Researcher: The binder covers a largely hydrophobic surface of helices, loops and neighbouring strands on a histidine kinase/HSP90-like ATPase domain-containing protein from a Planctomycetota bacterium.

The target sequence is: MSWKAAFRAPAQEQALPELRRRVQERLRGEGAPAAVVDNAGLLISELTHNAVAATAGGREVRVEAEGTARGVRLQVECDANRDLVGLVRALEASGVLPSPESERGRGLWLILNLSEDLQVQRGENGLVRVSLIVKGEQA

The starting design, an 89-residue minibinder, is: MSEEEREDVKKKMKILYKFFKYQYLDPLDEIIEELKERGEEEAEDVEELREEALEAFIEFLRGFFMKNYPRLSEEIFEEILREVEEEVQ

Predicted structure:
Amino acid sequence: MSWKAAFRAPAQEQALPELRRRVQERLRGEGAPAAVVDNAGLLISELTHNAVAATAGGREVRVEAEGTARGVRLQVECDANRDLVGLVRALEASGVLPSPESERGRGLWLILNLSEDLQVQRGENGLVRVSLIVKGEQA
Amino acid sequence: MSEEEREDVKKKMKILYKFFKYQYLDPLDEIIEELKERGEEEAEDVEELREEALEAFIEFLRGFFMKNYPRLSEEIFEEILREVEEEVQ
């Protein structure tokens, strides 16, 4: 039937592989197709790296996964950085400022092509939320 | 460039622009407003940073979309960018 799970990790690069692994294991346990599990892993990796870069540390990255009639839904949340030094660091870390050929640019292309119903939303608390439906095939 | 391809570019550009705006521009604007309210001259320095970041982001968008959509012209890119800038809150 439908199901929903929440995952949290420190907003740190070294915490992200285990976070991805936990989400993928849950998707497998719920019977998601292998292609969906694989694509979810790629999407989580890119979205959580973006979230860590944007938060400047100290907070957590939050992932929700949900089984729906339309497939597996993912949501990644991060707090927007609110101090000047942190914002400068986040801009430099994102790769947005230096080059469109950066690793971040290639990751953004993957996000755009492995997802359906991709939405980016902002809450009043500085929360930034990215939500999507995981595609079942590679782009 | 087909109308379908144009709408695909616009849809994707809007997503990337929203991410950039929400993560970076809006927080910078809040800092600028706080500095202006306190009469701090640093507001001008942060405004300059904002302008530089936006310019760099637009150059990133240009390279990103023109590389991935070979039929996208500079004129059409600018047209779509203007539409995205007007539509994203």

How does it sit there?

Modeller: All structures and outcomes here are computed predictions, not measurements. The binder's first helix runs from the target's L112, past the strand carrying V120 and R122, to L87 and L84. Its second helix meets the target's loop around V96 and the helix bearing W109.

Researcher: Take Q23M, Y24W, D26R and I31M together, all in the first helix. On the target, Q23 touches A54 and V128, Y24 touches A90 and L91, D26 forms a salt bridge with R122, and I31 meets L84. What happens?

Modeller: The variant ranks lower than the start, and its placement is uncertain. D26R sets a positive charge beside the target's R122, a plausible cost, but four simultaneous changes leave the cause open.

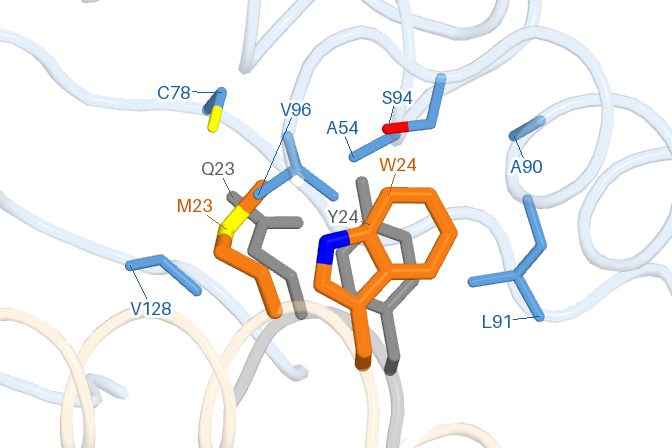
Y24W and Q23M near the target's A54, A90, L91 and V128, with old side chains gray, new ones orange and target residues blue. Throughout, dashed lines are the polar contacts of just the one model drawn; a bond that most other predictions lack is treated as absent in the text.

Researcher: What about Y22R? That tyrosine lies on the target's strand residues V120, Q121 and R122.

Modeller: The predicted effect is strongly negative, with no reliable docking. Arginine probably loses the flat ring's packing against the strand, and its charge may be repelled by the target's R122.

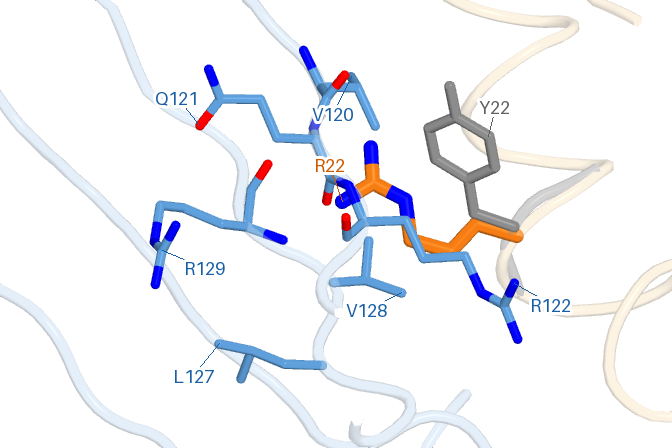
Y22R, overlaid on the starting design's pose, beside the target's V120, Q121 and R122.

Researcher: In the second helix, F60 rests against the target's P100, G105 and L108. How does F60W fare?

Modeller: It ranks about level. Tryptophan keeps only the target's L108, so the larger ring seems tolerated without finding anything more to cover.

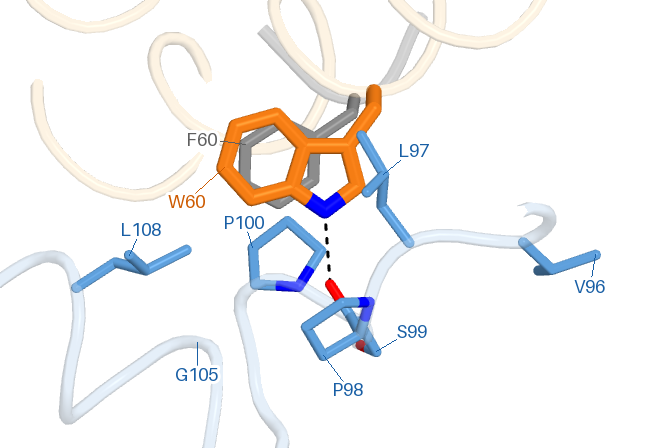
F60W among the target's P100, G105 and L108.

Researcher: Consider L16N, Y22S, K67L and Y69F. On the target, L16 contacts L108 and L112, Y22 covers the strand, K67 grazes E101, and Y69 in a binder loop meets W109.

Modeller: This variant ranks far lower and has no dependable pose. Asparagine puts a polar group against two target leucines and serine removes a ring from the strand. Either could hurt, though neither is isolated.

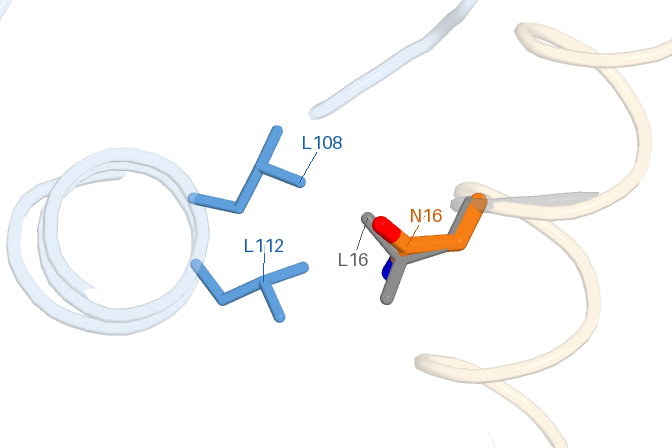
L16N, overlaid on the starting design's pose, with the target's L108 and L112.

Researcher: And K67H alone, where the lysine only brushes the target's E101?

Modeller: The ranking hardly moves. Histidine packs against the target's P100 and E101 and hydrogen-bonds to E101, while binder F60 loses the target's G105. A bond at this edge may be worth little because water competes for it.

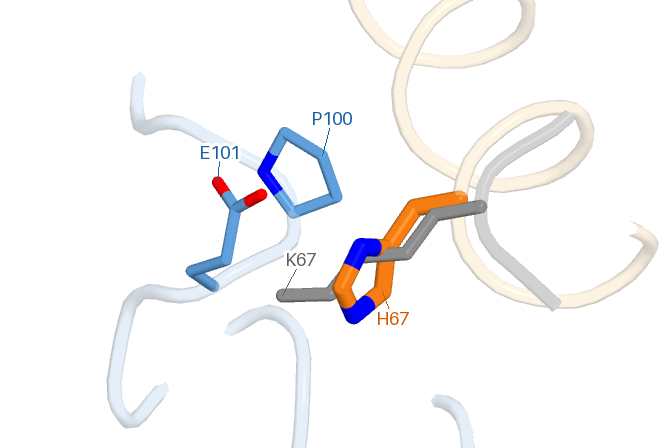
K67H beside the target's P100 and E101.

Researcher: What does Y22F do where the tyrosine covers the target's V120, Q121 and R122?

Modeller: The predicted effect is neutral. Phenylalanine keeps all three partners and adds the target's V128, suggesting that the hydroxyl is dispensable when the ring remains.

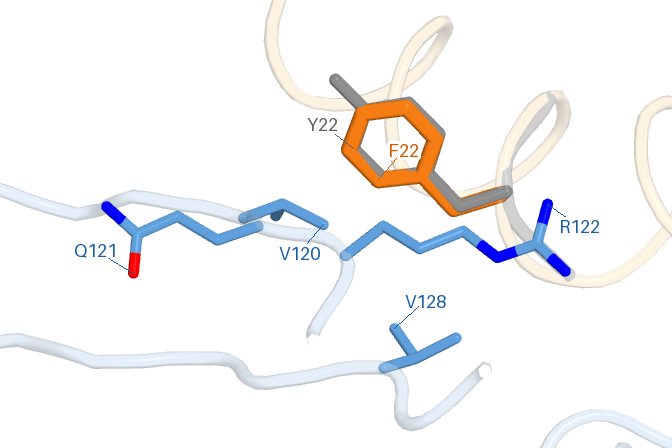
Y22F against the target's V120, Q121, R122 and V128.

Researcher: Y24 leans on the target's A90 and L91. What about Y24K?

Modeller: It ranks about the same. Lysine gives up the target's A90 but keeps L91, perhaps using its hydrocarbon stem while the charge stays in water. The running best is still the starting design.

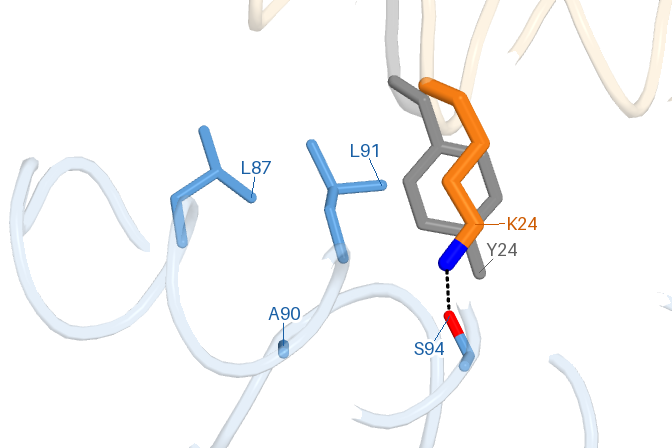
Y24K near the target's L87, A90 and L91.

Researcher: How about Q23Y, where the glutamine sits between the target's A54 and V128?

Modeller: This ranks far higher and becomes the running best. Tyrosine retains both partners and reaches the target's A51 and A80. Alanines leave room beside them, so the ring probably fills a hydrophobic hollow that glutamine leaves partly empty. Nearby, binder F19 shifts from the target's N50 to L47.

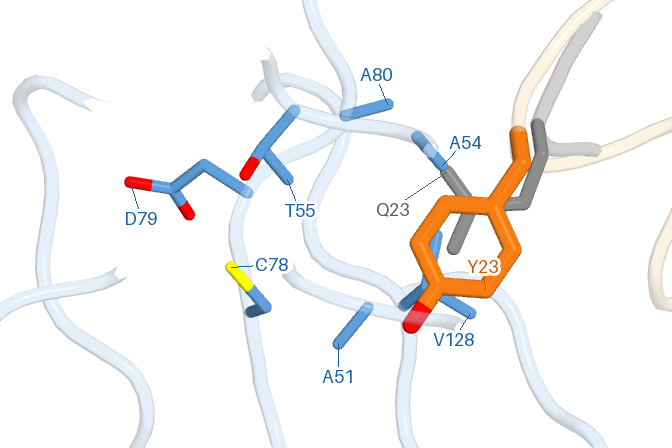
Q23Y among the target's A51, A54, A80 and V128.

Researcher: With Y23 in place, take F64I. This second-helix phenylalanine spans the target's L108, W109 and L112.

Modeller: The predicted effect is negative. Isoleucine reaches only the target's W109, and binder F60 loses the target's P98. A short side chain branched near the backbone may fit this spot poorly.

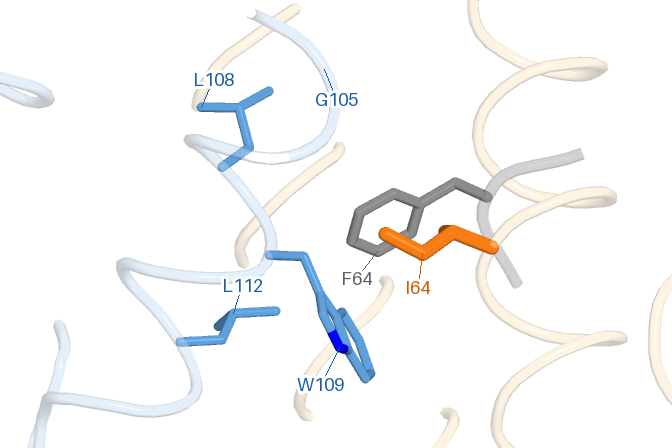
F64I facing the target's L108, W109 and L112.

Researcher: Y22 now touches the target's V120, Q121, R122 and V128. What happens with Y22L?

Modeller: The variant ranks far lower. Leucine touches the same residues, so its partners alone do not explain that. However, binder Y23 loses the target's A51 and A80 while gaining C78. A flat ring at 22 may both suit the strand and help seat its neighbour.

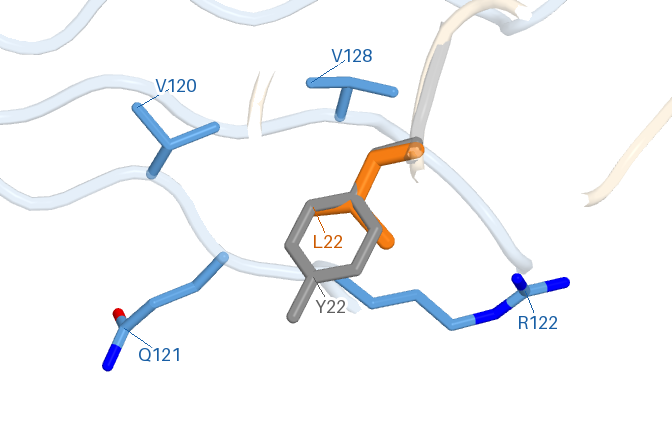
Y22L beside the target's V120, Q121, R122 and V128.

Researcher: Take I15E and L28F in the first helix, with V46L and F57L in the second. On the target, I15 contacts L112 and L118, L28 contacts L87, V46 meets L84, and F57 meets L97.

Modeller: Together their predicted effect is strongly negative. E15 hydrogen-bonds to the backbone of the target's V120 but leaves L112. Binder F28 adds the target's L84, L46 keeps it, and L57 has no lasting partner. Placing a charge on a hydrophobic patch is a likely cost, though the changes cannot be separated.

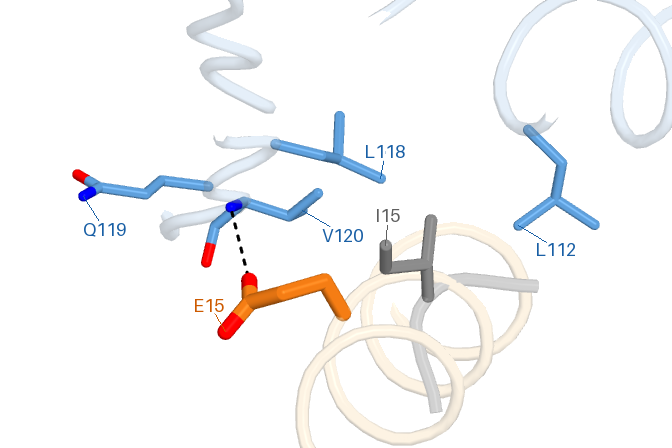
I15E near the target's L112, L118, Q119 and V120.

Researcher: What about V46L, A56G, F57Q and F64Q, all in the second helix? On the target, V46 touches L84, A56 skims L97, F57 rests on L97, and F64 spans L108, W109 and L112.

Modeller: The variant ranks higher, and all four changes join Y23 in the running best. L46 keeps the target's L84, while G56 and Q57 merely graze its V96. Binder Q64 and F65 both lie against the target's W109. Glutamine is unbranched near the backbone and can hydrogen-bond, so it may suit position 64 better than isoleucine, but no single change can be credited.

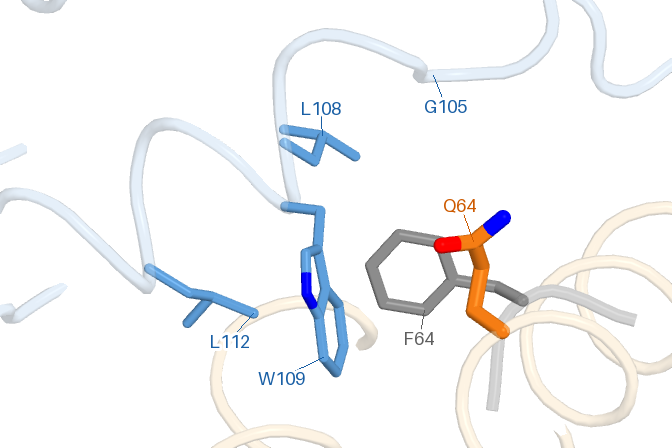
F64Q beside the target's G105, L108, W109 and L112.

Researcher: The binder's A53 now has only glancing contact with the target's L91, V96 and L97. How does A53V do?

Modeller: It ranks lower. Valine still only skims the target's V96 and L97, and binder L49 loses the target's L91. The branched side chain may disturb nearby packing, and it also favors helices less than alanine does.

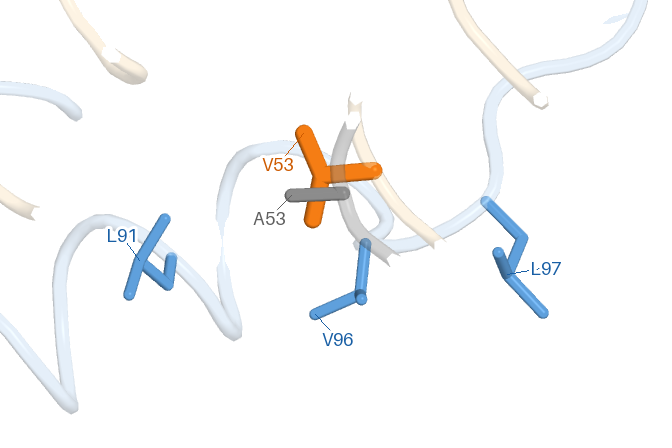
The binder's A53V near the target's L91, V96 and L97.

Researcher: And I31L, where the isoleucine meets the target's L84?

Modeller: There is essentially no predicted effect. Leucine makes the same contact, so either hydrophobic shape appears to serve.

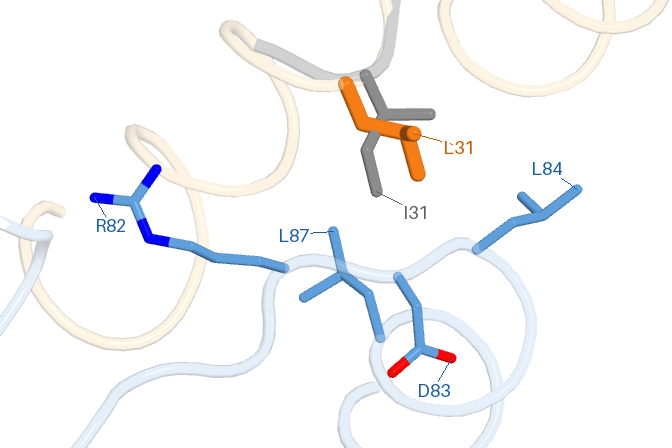
I31L near the target's L84 and L87.

Researcher: In the first helix, F19 sits among the target's L47, L108, V120 and V130. What does F19M do?

Modeller: The predicted effect is positive, and M19 enters the running best. Methionine keeps only the target's L108 and V120, so added contact is not the explanation. Its flexible hydrophobic chain may settle between helix and strand more easily than a rigid ring.

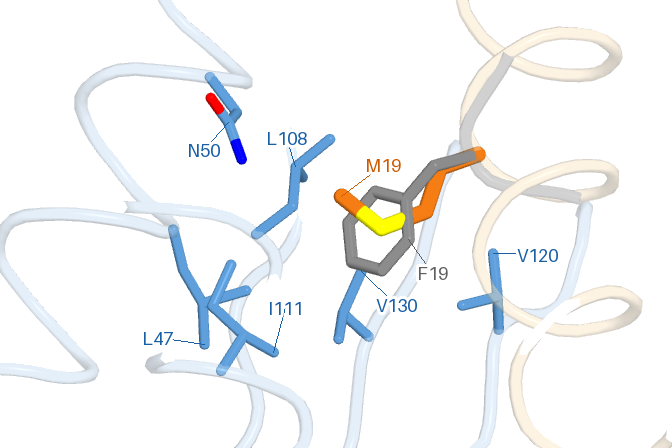
F19M among the target's L47, L108, V120 and V130.

Researcher: The binder's F65 lies against the target's W109. What about F65A?

Modeller: It ranks about level, so F65 stays. Alanine still touches the target's W109, and binder M13 and L16 now reach it too. Binder Q64 loses hydrogen bonds to the target's W109 and P100 backbone, while binder K12 gains one to the target's N113. These shifts may offset each other.

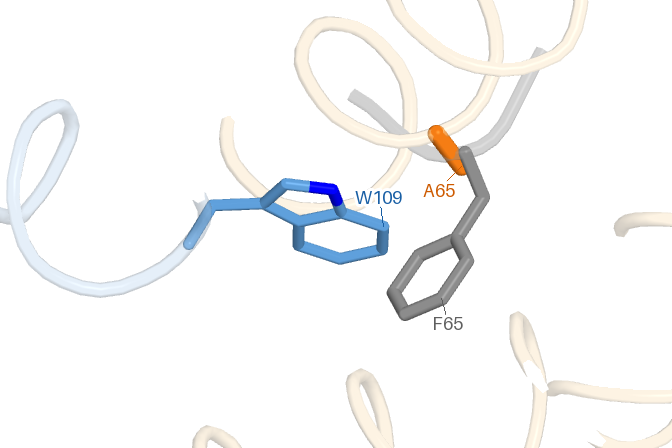
F65A next to the target's W109.

Researcher: I15 contacts the target's L112, L118 and V120. How does I15Y fare?

Modeller: Far lower than the running best is where it ranks. Tyrosine adds the target's I111, but binder L16 loses the target's L112, and binder Q64 loses its bond to the target's P100. The bulky ring may be prying neighbouring contacts apart.

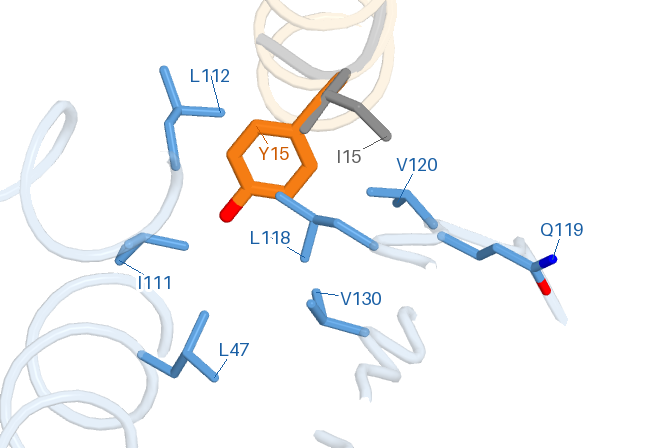
I15Y among the target's I111, L112, L118 and V120.

Researcher: Consider L16V, Y22V, L46F and F65L. On the target, L16 touches L108 and L112, Y22 covers V120, Q121, R122 and V128, L46 meets L84, and F65 meets W109.

Modeller: The predicted effect is large and negative. V16 and L65 keep their partners and F46 adds the target's V88. But V22 drops the target's Q121, and binder Y23 and Y24 both leave the target's A54. This fits a need for a ring at 22, although the other changes may contribute.

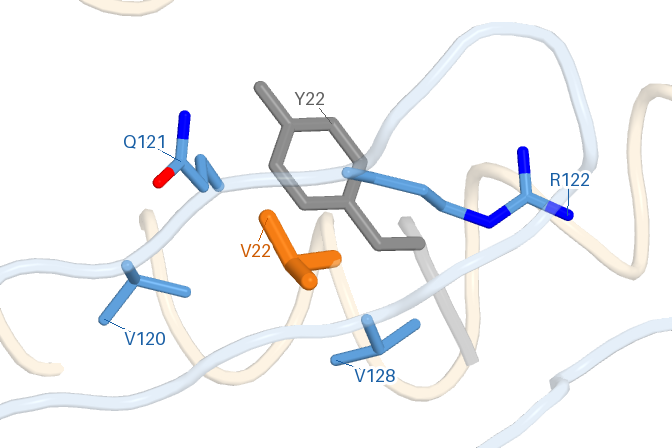
Y22V against the target's V120, Q121, R122 and V128.

Researcher: What about L16I, E30D, L46F and F60M? On the target, L16 contacts L108 and L112, E30 forms a salt bridge with R122, L46 meets L84, and F60 rests on P98, G105 and L108.

Modeller: This variant ranks lower. I16 keeps its partners and F46 again adds the target's V88. However, the shorter D30 loses the salt bridge, and M60 only brushes the target's L97, S99 and L108. Either loss could outweigh the added contact.

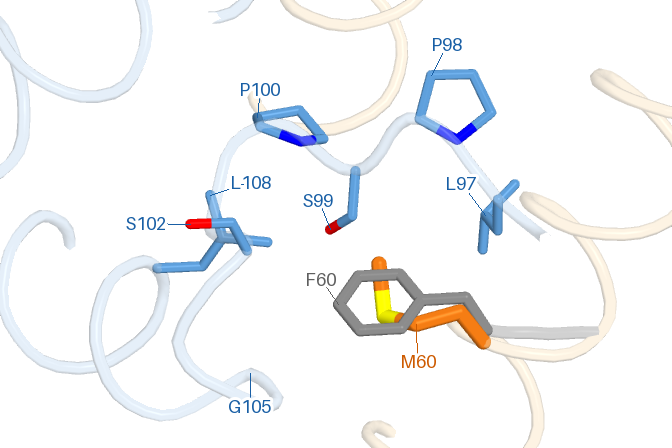
F60M near the target's P98, G105 and L108.

Researcher: Which design comes out best overall?

Modeller: The one carrying F19M, Q23Y, V46L, A56G, F57Q and F64Q. It ranks far higher than the start, and its interface is predicted with confidence.

Its sequence is: MSEEEREDVKKKMKILYKMFKYYYLDPLDEIIEELKERGEEEAEDLEELREEALEGQIEFLRGQFMKNYPRLSEEIFEEILREVEEEVQ

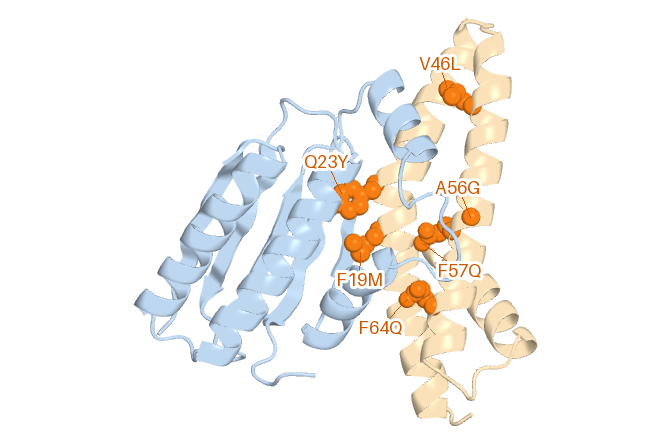
The final complex, with the target pale blue, the binder pale orange and side chains that differ from the start as orange spheres.

Researcher: What does this target want from a binder?

Modeller: The predictions favor two adjacent rings in the first helix: tyrosine or phenylalanine at 22 on the target's V120 to R122 strand, and tyrosine at 23 by its A51, A54 and V128. Beside them, they favor flexible methionine at 19 and isoleucine at 15. The best design also keeps L16 against the target's leucines and the acidic D26 and E30 by its R122, though these are never changed alone.

In the second helix, an aromatic at 60 meets the target's L108, while Q64 hydrogen-bonds to the target's W109 and P100 backbone. Glutamine's support comes only from a combined change. Binder positions 24, 31, 65 and 67 tolerate the single substitutions tried.

The predictions argue against non-aromatic residues at 22, tyrosine at 15, valine at 53 and isoleucine at 64, and less directly against polar or charged groups at 15 and 16. They favor side chains that fit without displacing their neighbours over those that simply touch more of the target.